Biochemist: An arginine stands out on the helical face of this target, offering both a positive charge and a long, greasy stem. The protein is a tetratricopeptide repeat protein from Candidatus Microthrix sp., possibly just one domain of it, and the binder is a nanobody.

The target sequence: TPDAVRAHSVSLNKIGDVYRAQGDWTQAEAAYQSSLNIRERLAEQLGTPEALRDHSISLNKLSELQDLVEPGS

The starting nanobody: EVQLVESGGGLVQAGGSLRLSCAASGFSIIRSFPTWYRQAPGKEREWVAAIDILGSTHYADSVKGRFTISRDNSKNTVYLQMNSLKPEDTAVYYCNVDDLRGGDDPPEYWGQGTQVTVSS

Structure prediction before any mutation:
């Protein structure tokens, strides 16, 4: 169901957070990317503001990680 | 203190244009999810437009092709350009911004709203 699929994406973000705290950028990126892939599909399927927001949250997780690897201004 | 201040509303004739602004203070909109909503008298608040951190824009069917959401990170401001306005667009327009740094439970901020009135 959409709720179960979303819950999986939340868990992936939490897993990514753990890897990020451990300094394992590769595994953090993989977890966040998996969450993003799920949320892209949900946003396309549902088209709701809530699904779009969740998608942006996962985009931001990857962006924050990229800043740690390759700091920007 | 976090604030969102909308401006740019007013009275306009059908077919006209208005540009709404939502100036944020107390936090940065760079890692945020800005959204515009509107509420007409006697109706429920409805979603109008959203823009993500990569600049992808999304619109309700009723405004697609006529409204454009944008942001200027250097001014910490979100905009809604409203063209080809119709009397049906008459509503109080609200800026809503989620701070995505909070993860999956982000802080959510709302402005007080700005009135848009479109006369026929």
């Amino acid at each position: 169901t959409p709720d179960a699929v979303r819950a999986h994406s939340v868990s992936l973000n939490k897993i990514g957070d753990v890897y990020r705290a451990q300094g394992d950028w590769t595994q953090a990126e993989a977890a966040y990317q998996s969450s993003l892939n799920i949320r892209e599909r949900l946003a396309e399927q549902l088209g709701t503001p809530e699904a779009l927001r969740d998608h942006s949250i996962s985009l931001n997780k990857l962006s924050e990680l990229q800043d740690l690897v390759e700091p920007g201004s | 203190e976090v604030q969102l201040v909308e401006s740019g509303g007013g009275l306009v004739q059908a077919g006209g244009s208005l540009r709404l602004s939502c100036a944020a203070s107390g936090f940065s909109i760079i890692r945020s999810f800005p959204t515009w909503y509107r509420q007409a008298p006697g109706k429920e608040r409805e979603w109008v437009a959203a823009i993500d951190i990569l600049g992808s824009t999304h619109y309700a069917d009723s405004v697609k092709g006529r409204f454009t959401i944008s942001r200027d990170n250097s001014k910490n401001t979100v905009y809604l350009q409203m063209n080809s306005l119709k009397p049906e667009d008459t509503a109080v327009y609200y800026c809503n911004v989620d701070d995505l740094r909070g993860g999956d439970d982000p802080p959510e901020y709302w402005g007080q709203g700005t009135q848009v009135t479109v006369s026929s």

Structural biologist: Nothing here is measured; the structures and the effects on binding are all computed. Numbering runs sequentially along each chain, not by an antibody scheme. Each variant is compared with the parent sequence, the best design so far, and only improvements carry forward.

Biochemist: Does the P106V variant bind the target more tightly than the starting nanobody does?

Structural biologist: No, it is predicted to bind about as tightly. The CDR3 proline rests against the target's I57, whereas valine makes a backbone hydrogen bond to the target's R53. One contact may offset the other. Proline stays.

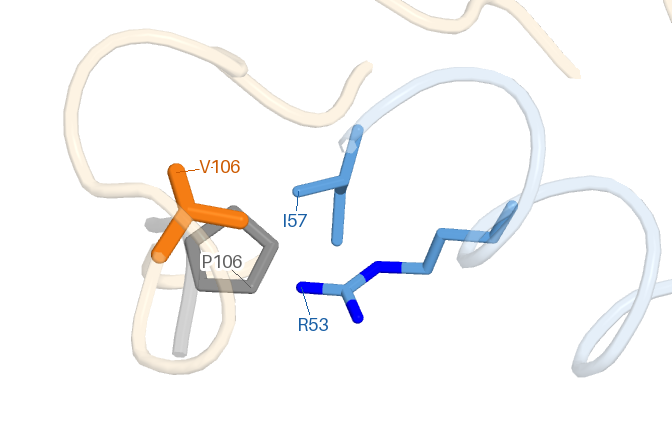
P106V near target R53 and I57, with the old side chain gray, the new one orange and the target's residues blue. Dashes in these pictures mark polar contacts in a single prediction; only those that persist from model to model count as bonds in the text.

Biochemist: Does R31N weaken the interaction?

Structural biologist: Yes, the predicted interaction weakens. This CDR1 arginine hydrogen-bonds to the target's N60 and S63, lies against N60 and E64, and forms a salt bridge with D67. The variant has no reliably modelled binding position, but a short, neutral asparagine probably can't replace that reach and charge.

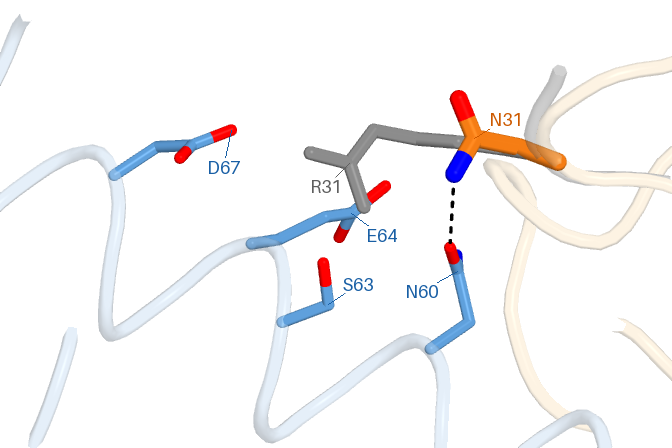
R31N with target N60, S63, E64 and D67.

Biochemist: Any binding benefit from F33Y/D104Y?

Structural biologist: None. It's a large predicted liability. F33 in CDR1 sits against the target's L52 and R53, while D104 in CDR3 hydrogen-bonds to the target's N13 and pairs with its R39. The variant can't be placed with confidence. Adding a hydroxyl at 33 or losing the acid at 104 could each be costly.

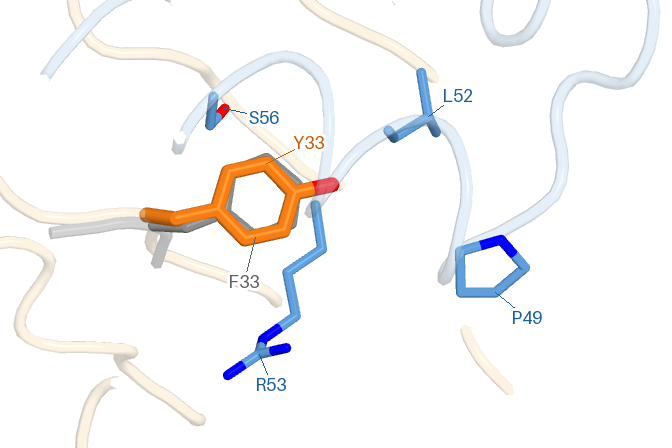
F33Y with target P49, L52, R53 and S56.

Biochemist: What does R31N/L54D do to binding?

Structural biologist: It greatly weakens predicted binding, leaving no dependable model of the complex. Besides losing the arginine, it removes a CDR2 leucine that touches the target's L59. This fares worse than R31N alone, suggesting that a charged group is unwelcome beside that hydrophobic residue.

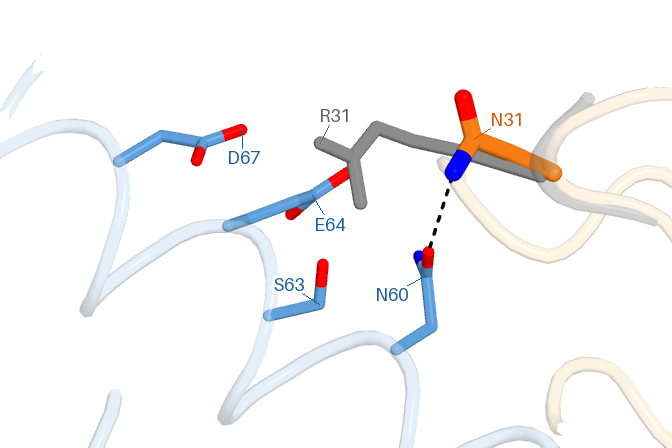
The R31N swap beside target N60, S63, E64 and D67.

Biochemist: Does D52G/L54F bind more tightly than the parent sequence?

Structural biologist: Yes, far more tightly by prediction, and both CDR2 swaps carry forward. Glycine only grazes the target's S56, as aspartate does, and phenylalanine takes over leucine's contact with the target's L59. The binder's L100 also gains a backbone hydrogen bond to the target's N60. The ring may cover L59 better, or dropping the aspartate may let the binder settle closer; neither swap can take the credit alone.

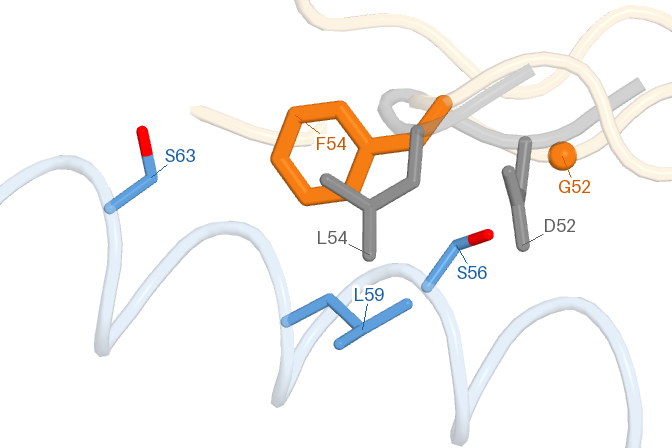
D52G/L54F with target S56, L59 and S63.

Biochemist: In this new parent sequence, does P106V weaken the interaction?

Structural biologist: Yes, here it weakens the modelled interaction. Proline's contact with the target's I57 goes, and valine finds no lasting partner. That uncompensated loss may explain why the same swap now carries a cost.

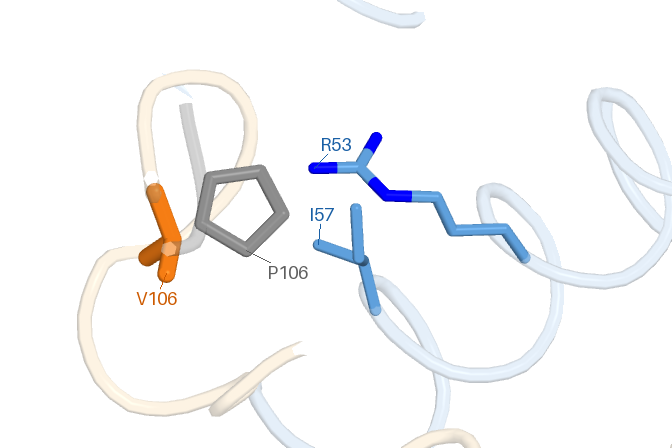
P106V with target R53 and I57.

Biochemist: Is there any benefit from G52S/D104S?

Structural biologist: None; predicted binding falls sharply, and the binder's placement becomes uncertain. Serine adds a side chain where glycine skims the target's S56. At 104, it replaces the acid that engages the target's N13 and R39. Serine can't form a salt bridge, but crowding at the binder's position 52 could also contribute.

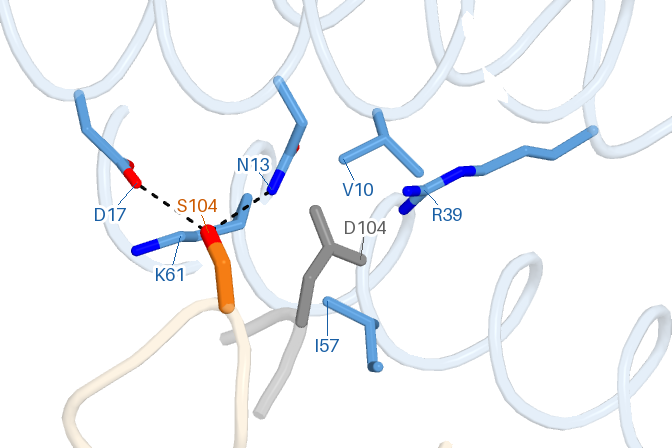
D104S with target residues including V10, N13, R39 and I57.

Biochemist: What does D105Y do to binding?

Structural biologist: Nothing notable; predicted binding holds steady. This CDR3 aspartate has no persistent contact, and tyrosine merely brushes the target's V10. A large ring seems to add little at the fringe of the interface, so aspartate stays.

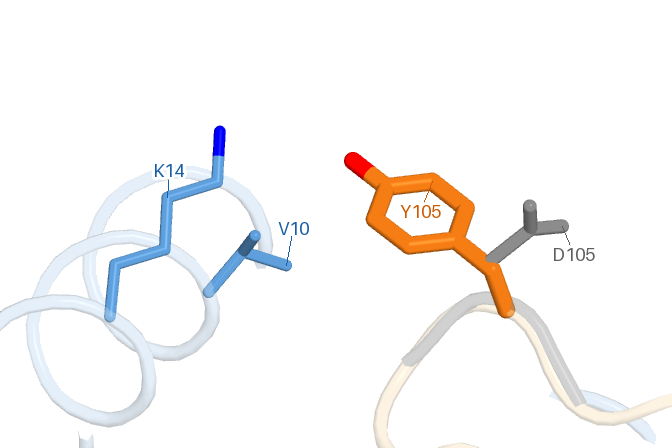
D105Y with target V10 and K14.

Biochemist: Does the P107V variant bind more tightly?

Structural biologist: Yes, it is predicted to, and V107 joins the parent sequence. Neither residue keeps a steady hold on the target, so the contacts don't explain the gain. Replacing a rigid proline might change how CDR3 sits, but that is conjecture.

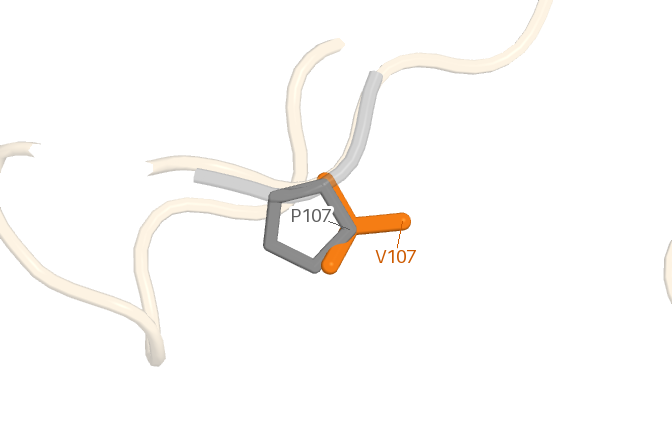
P107V, with no target residue close enough to be drawn.

Biochemist: Does R31N/G52S loosen the interaction?

Structural biologist: Yes, severely in the prediction, with no trustworthy bound arrangement. The binder gives up the arginine that spans the target's N60, S63, E64 and D67, and adds bulk beside the target's S56. R31N is unfavorable alone in the starting nanobody, so serine's share is unclear.

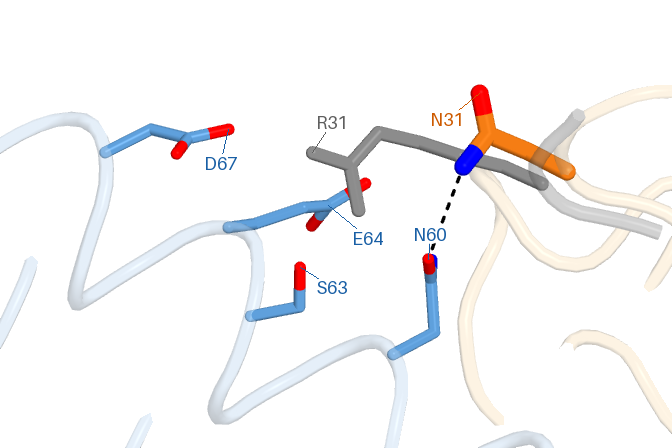
R31N near target N60, S63, E64 and D67.

Biochemist: Any binding benefit from L100Y?

Structural biologist: None. It's a major computed liability. This CDR3 leucine nestles among the target's S56, I57 and N60, with a backbone hydrogen bond to N60. The tyrosine variant can't be positioned reliably. I infer that the space suits a branched aliphatic group and is too tight for a long, rigid ring.

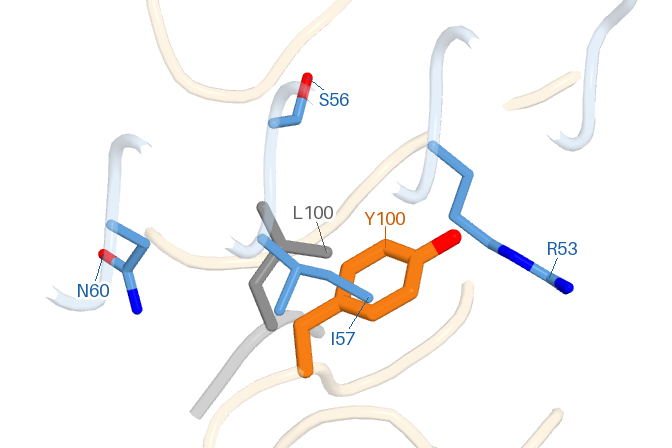
L100Y with target R53, S56, I57 and N60.

Biochemist: What does F33M/L100W do?

Structural biologist: It weakens predicted binding drastically, and no convincing complex emerges. Flexible methionine replaces the ring against the target's L52 and R53, while tryptophan replaces leucine beside the target's S56, I57 and N60. That fits the idea of limited room at 100, though methionine may cost something too.

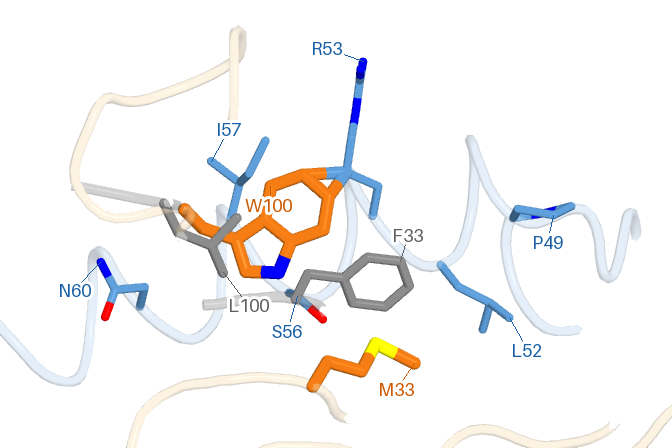
F33M/L100W with target L52, R53, S56, I57 and N60.

Biochemist: With V107 next door, does P106V bind more tightly than the parent sequence?

Structural biologist: No, about as tightly, according to the prediction. Valine leans on the target's R53 instead of its I57, and proline is retained. This swap seems to break even when valine finds a replacement contact, which depends on the surrounding sequence.

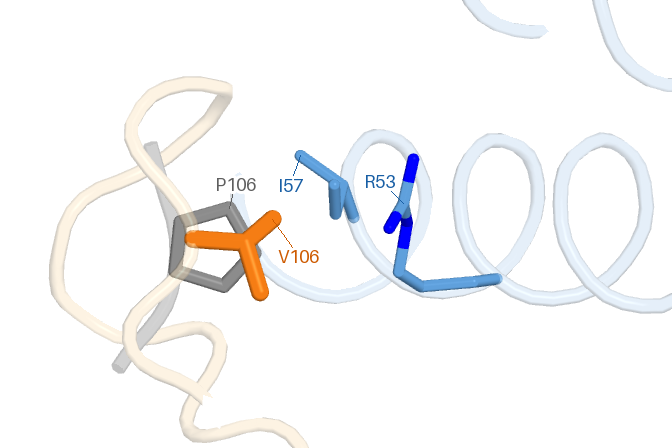
The P106V swap beside target R53 and I57.

Biochemist: Does H58A/D104E weaken the interaction?

Structural biologist: Yes, it is expected to. H58 in CDR2 presses against the target's L52, which alanine scarcely reaches. The binder's framework W47 also loses contact with L52, and L100 loses its backbone hydrogen bond to the target's N60. Glutamate at 104 keeps the links to the target's N13 and R39 and adds contact with V10, though it remains near the target's like-charged D54. Thinner packing around L52 is a plausible cause, but the longer acid might also shift CDR3.

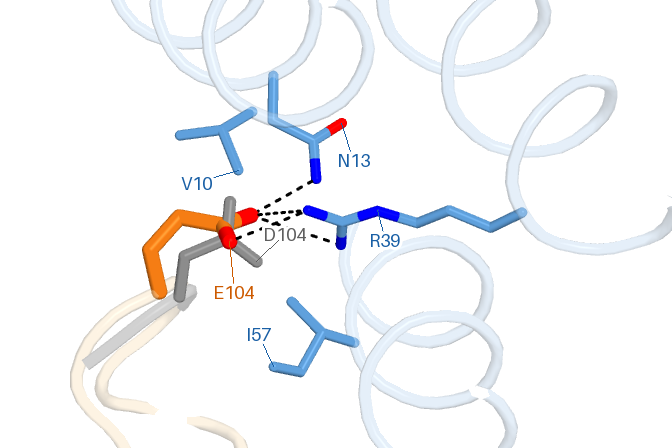
D104E with target V10, N13, R39 and I57.

Biochemist: Is anything gained from F33H/I53V?

Structural biologist: No, predicted binding is far worse. Histidine still meets the target's L52 and R53, and even adds packing and a hydrogen bond with S56. In CDR2, valine keeps isoleucine's contacts with the target's S56 and L59 but misses N60, and the backbone bond from the binder's L100 to N60 disappears. The new hydrogen bond apparently can't repay a more polar ring, a shorter side chain, or both.

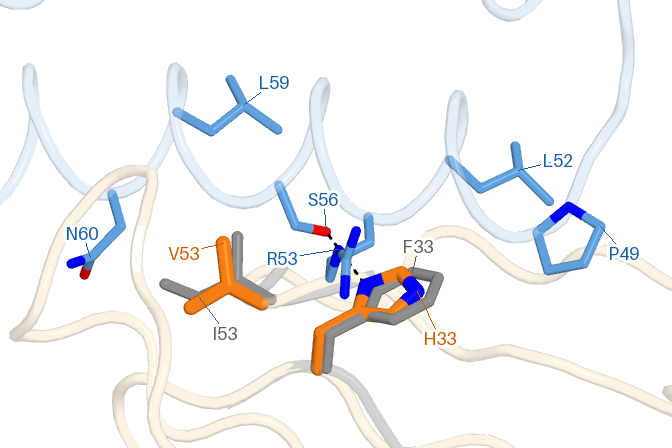
F33H/I53V with target L52, R53, S56, L59 and N60.

Biochemist: What does R31S/F33A do to binding?

Structural biologist: It greatly weakens modelled binding, and where the binder would sit is unclear. Both CDR1 side chains shrink: the arginine that reaches the target's N60, S63, E64 and D67, and the ring covering its L52 and R53. Serine and alanine are probably too small to stand in for them.

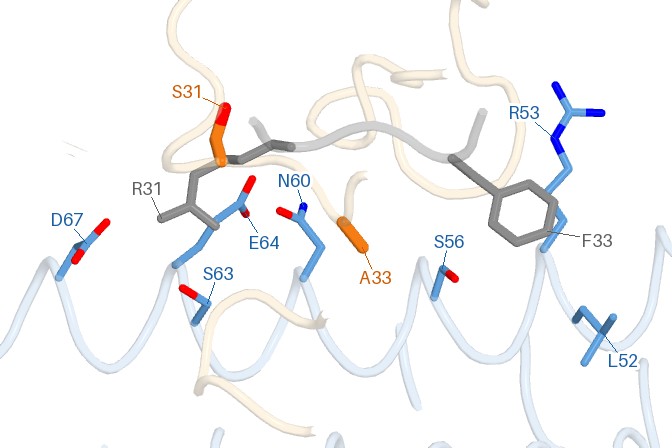
R31S/F33A with target L52, R53, N60, S63, E64 and D67.

Biochemist: Does D98A/G102Y bind more tightly than the parent sequence?

Structural biologist: Yes, it is predicted to bind more tightly, and both CDR3 swaps are kept. Alanine still touches the target's R53, and although aspartate's salt bridge to it goes, the binder's E108 forms one instead. The binder's D104 gains contact with the target's V10, while W47 loses the target's L52. Neither glycine nor tyrosine at 102 has a stable target contact. The loop may rearrange favorably, but either swap could be responsible.

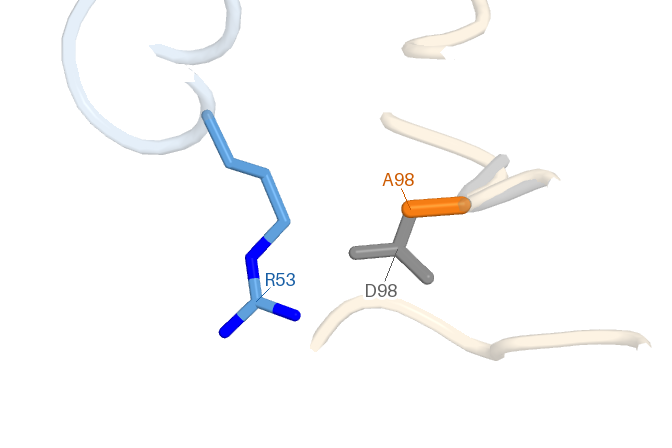
D98A with target R53.

Biochemist: Which design comes out best overall?

Structural biologist: The one carrying D52G/L54F/D98A/G102Y/P107V. It is predicted to bind far better than the start, and its interface is modelled with confidence.

Its sequence: EVQLVESGGGLVQAGGSLRLSCAASGFSIIRSFPTWYRQAPGKEREWVAAIGIFGSTHYADSVKGRFTISRDNSKNTVYLQMNSLKPEDTAVYYCNVADLRYGDDPVEYWGQGTQVTVSS

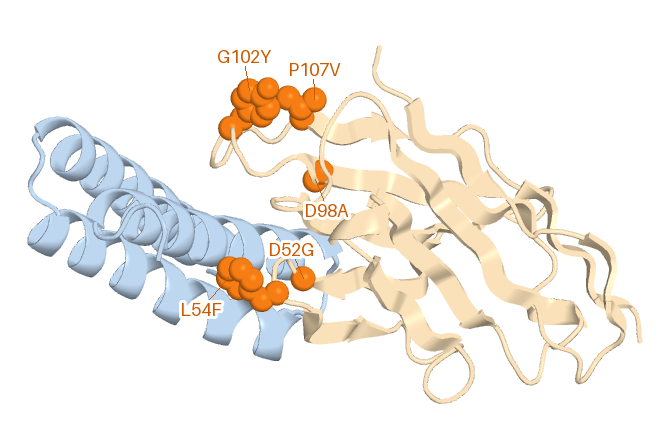
The whole final complex, with the target pale blue, the binder pale orange and side chains that differ from the start as orange spheres.

Biochemist: So what does this target want from a binder?

Structural biologist: The predictions favor a snug hydrophobic center flanked by charged contacts. The binder's F33 covers the target's L52 and R53, with H58 also on L52 and W47 on the target's P49. The binder's I53 and F54 meet the target's L59, with glycine at binder position 52 accompanying that ring. Leucine at 100 fits among the target's S56, I57 and N60, and proline at 106 rests on the target's R53 and I57.

For charge, they favor arginine at 31 reaching the target's D67, an acid at 104 for the target's R39 and N13, and an acidic partner for its R53, supplied here by E108. Valine at 107 helps without steady contact.

They argue against shortening R31 or putting a large ring at 100. Less certainly, since those swaps come only in pairs, they disfavor a smaller or more polar residue at binder position 33, trimming 53 or 58, an acid at 54, and losing the charge at 104.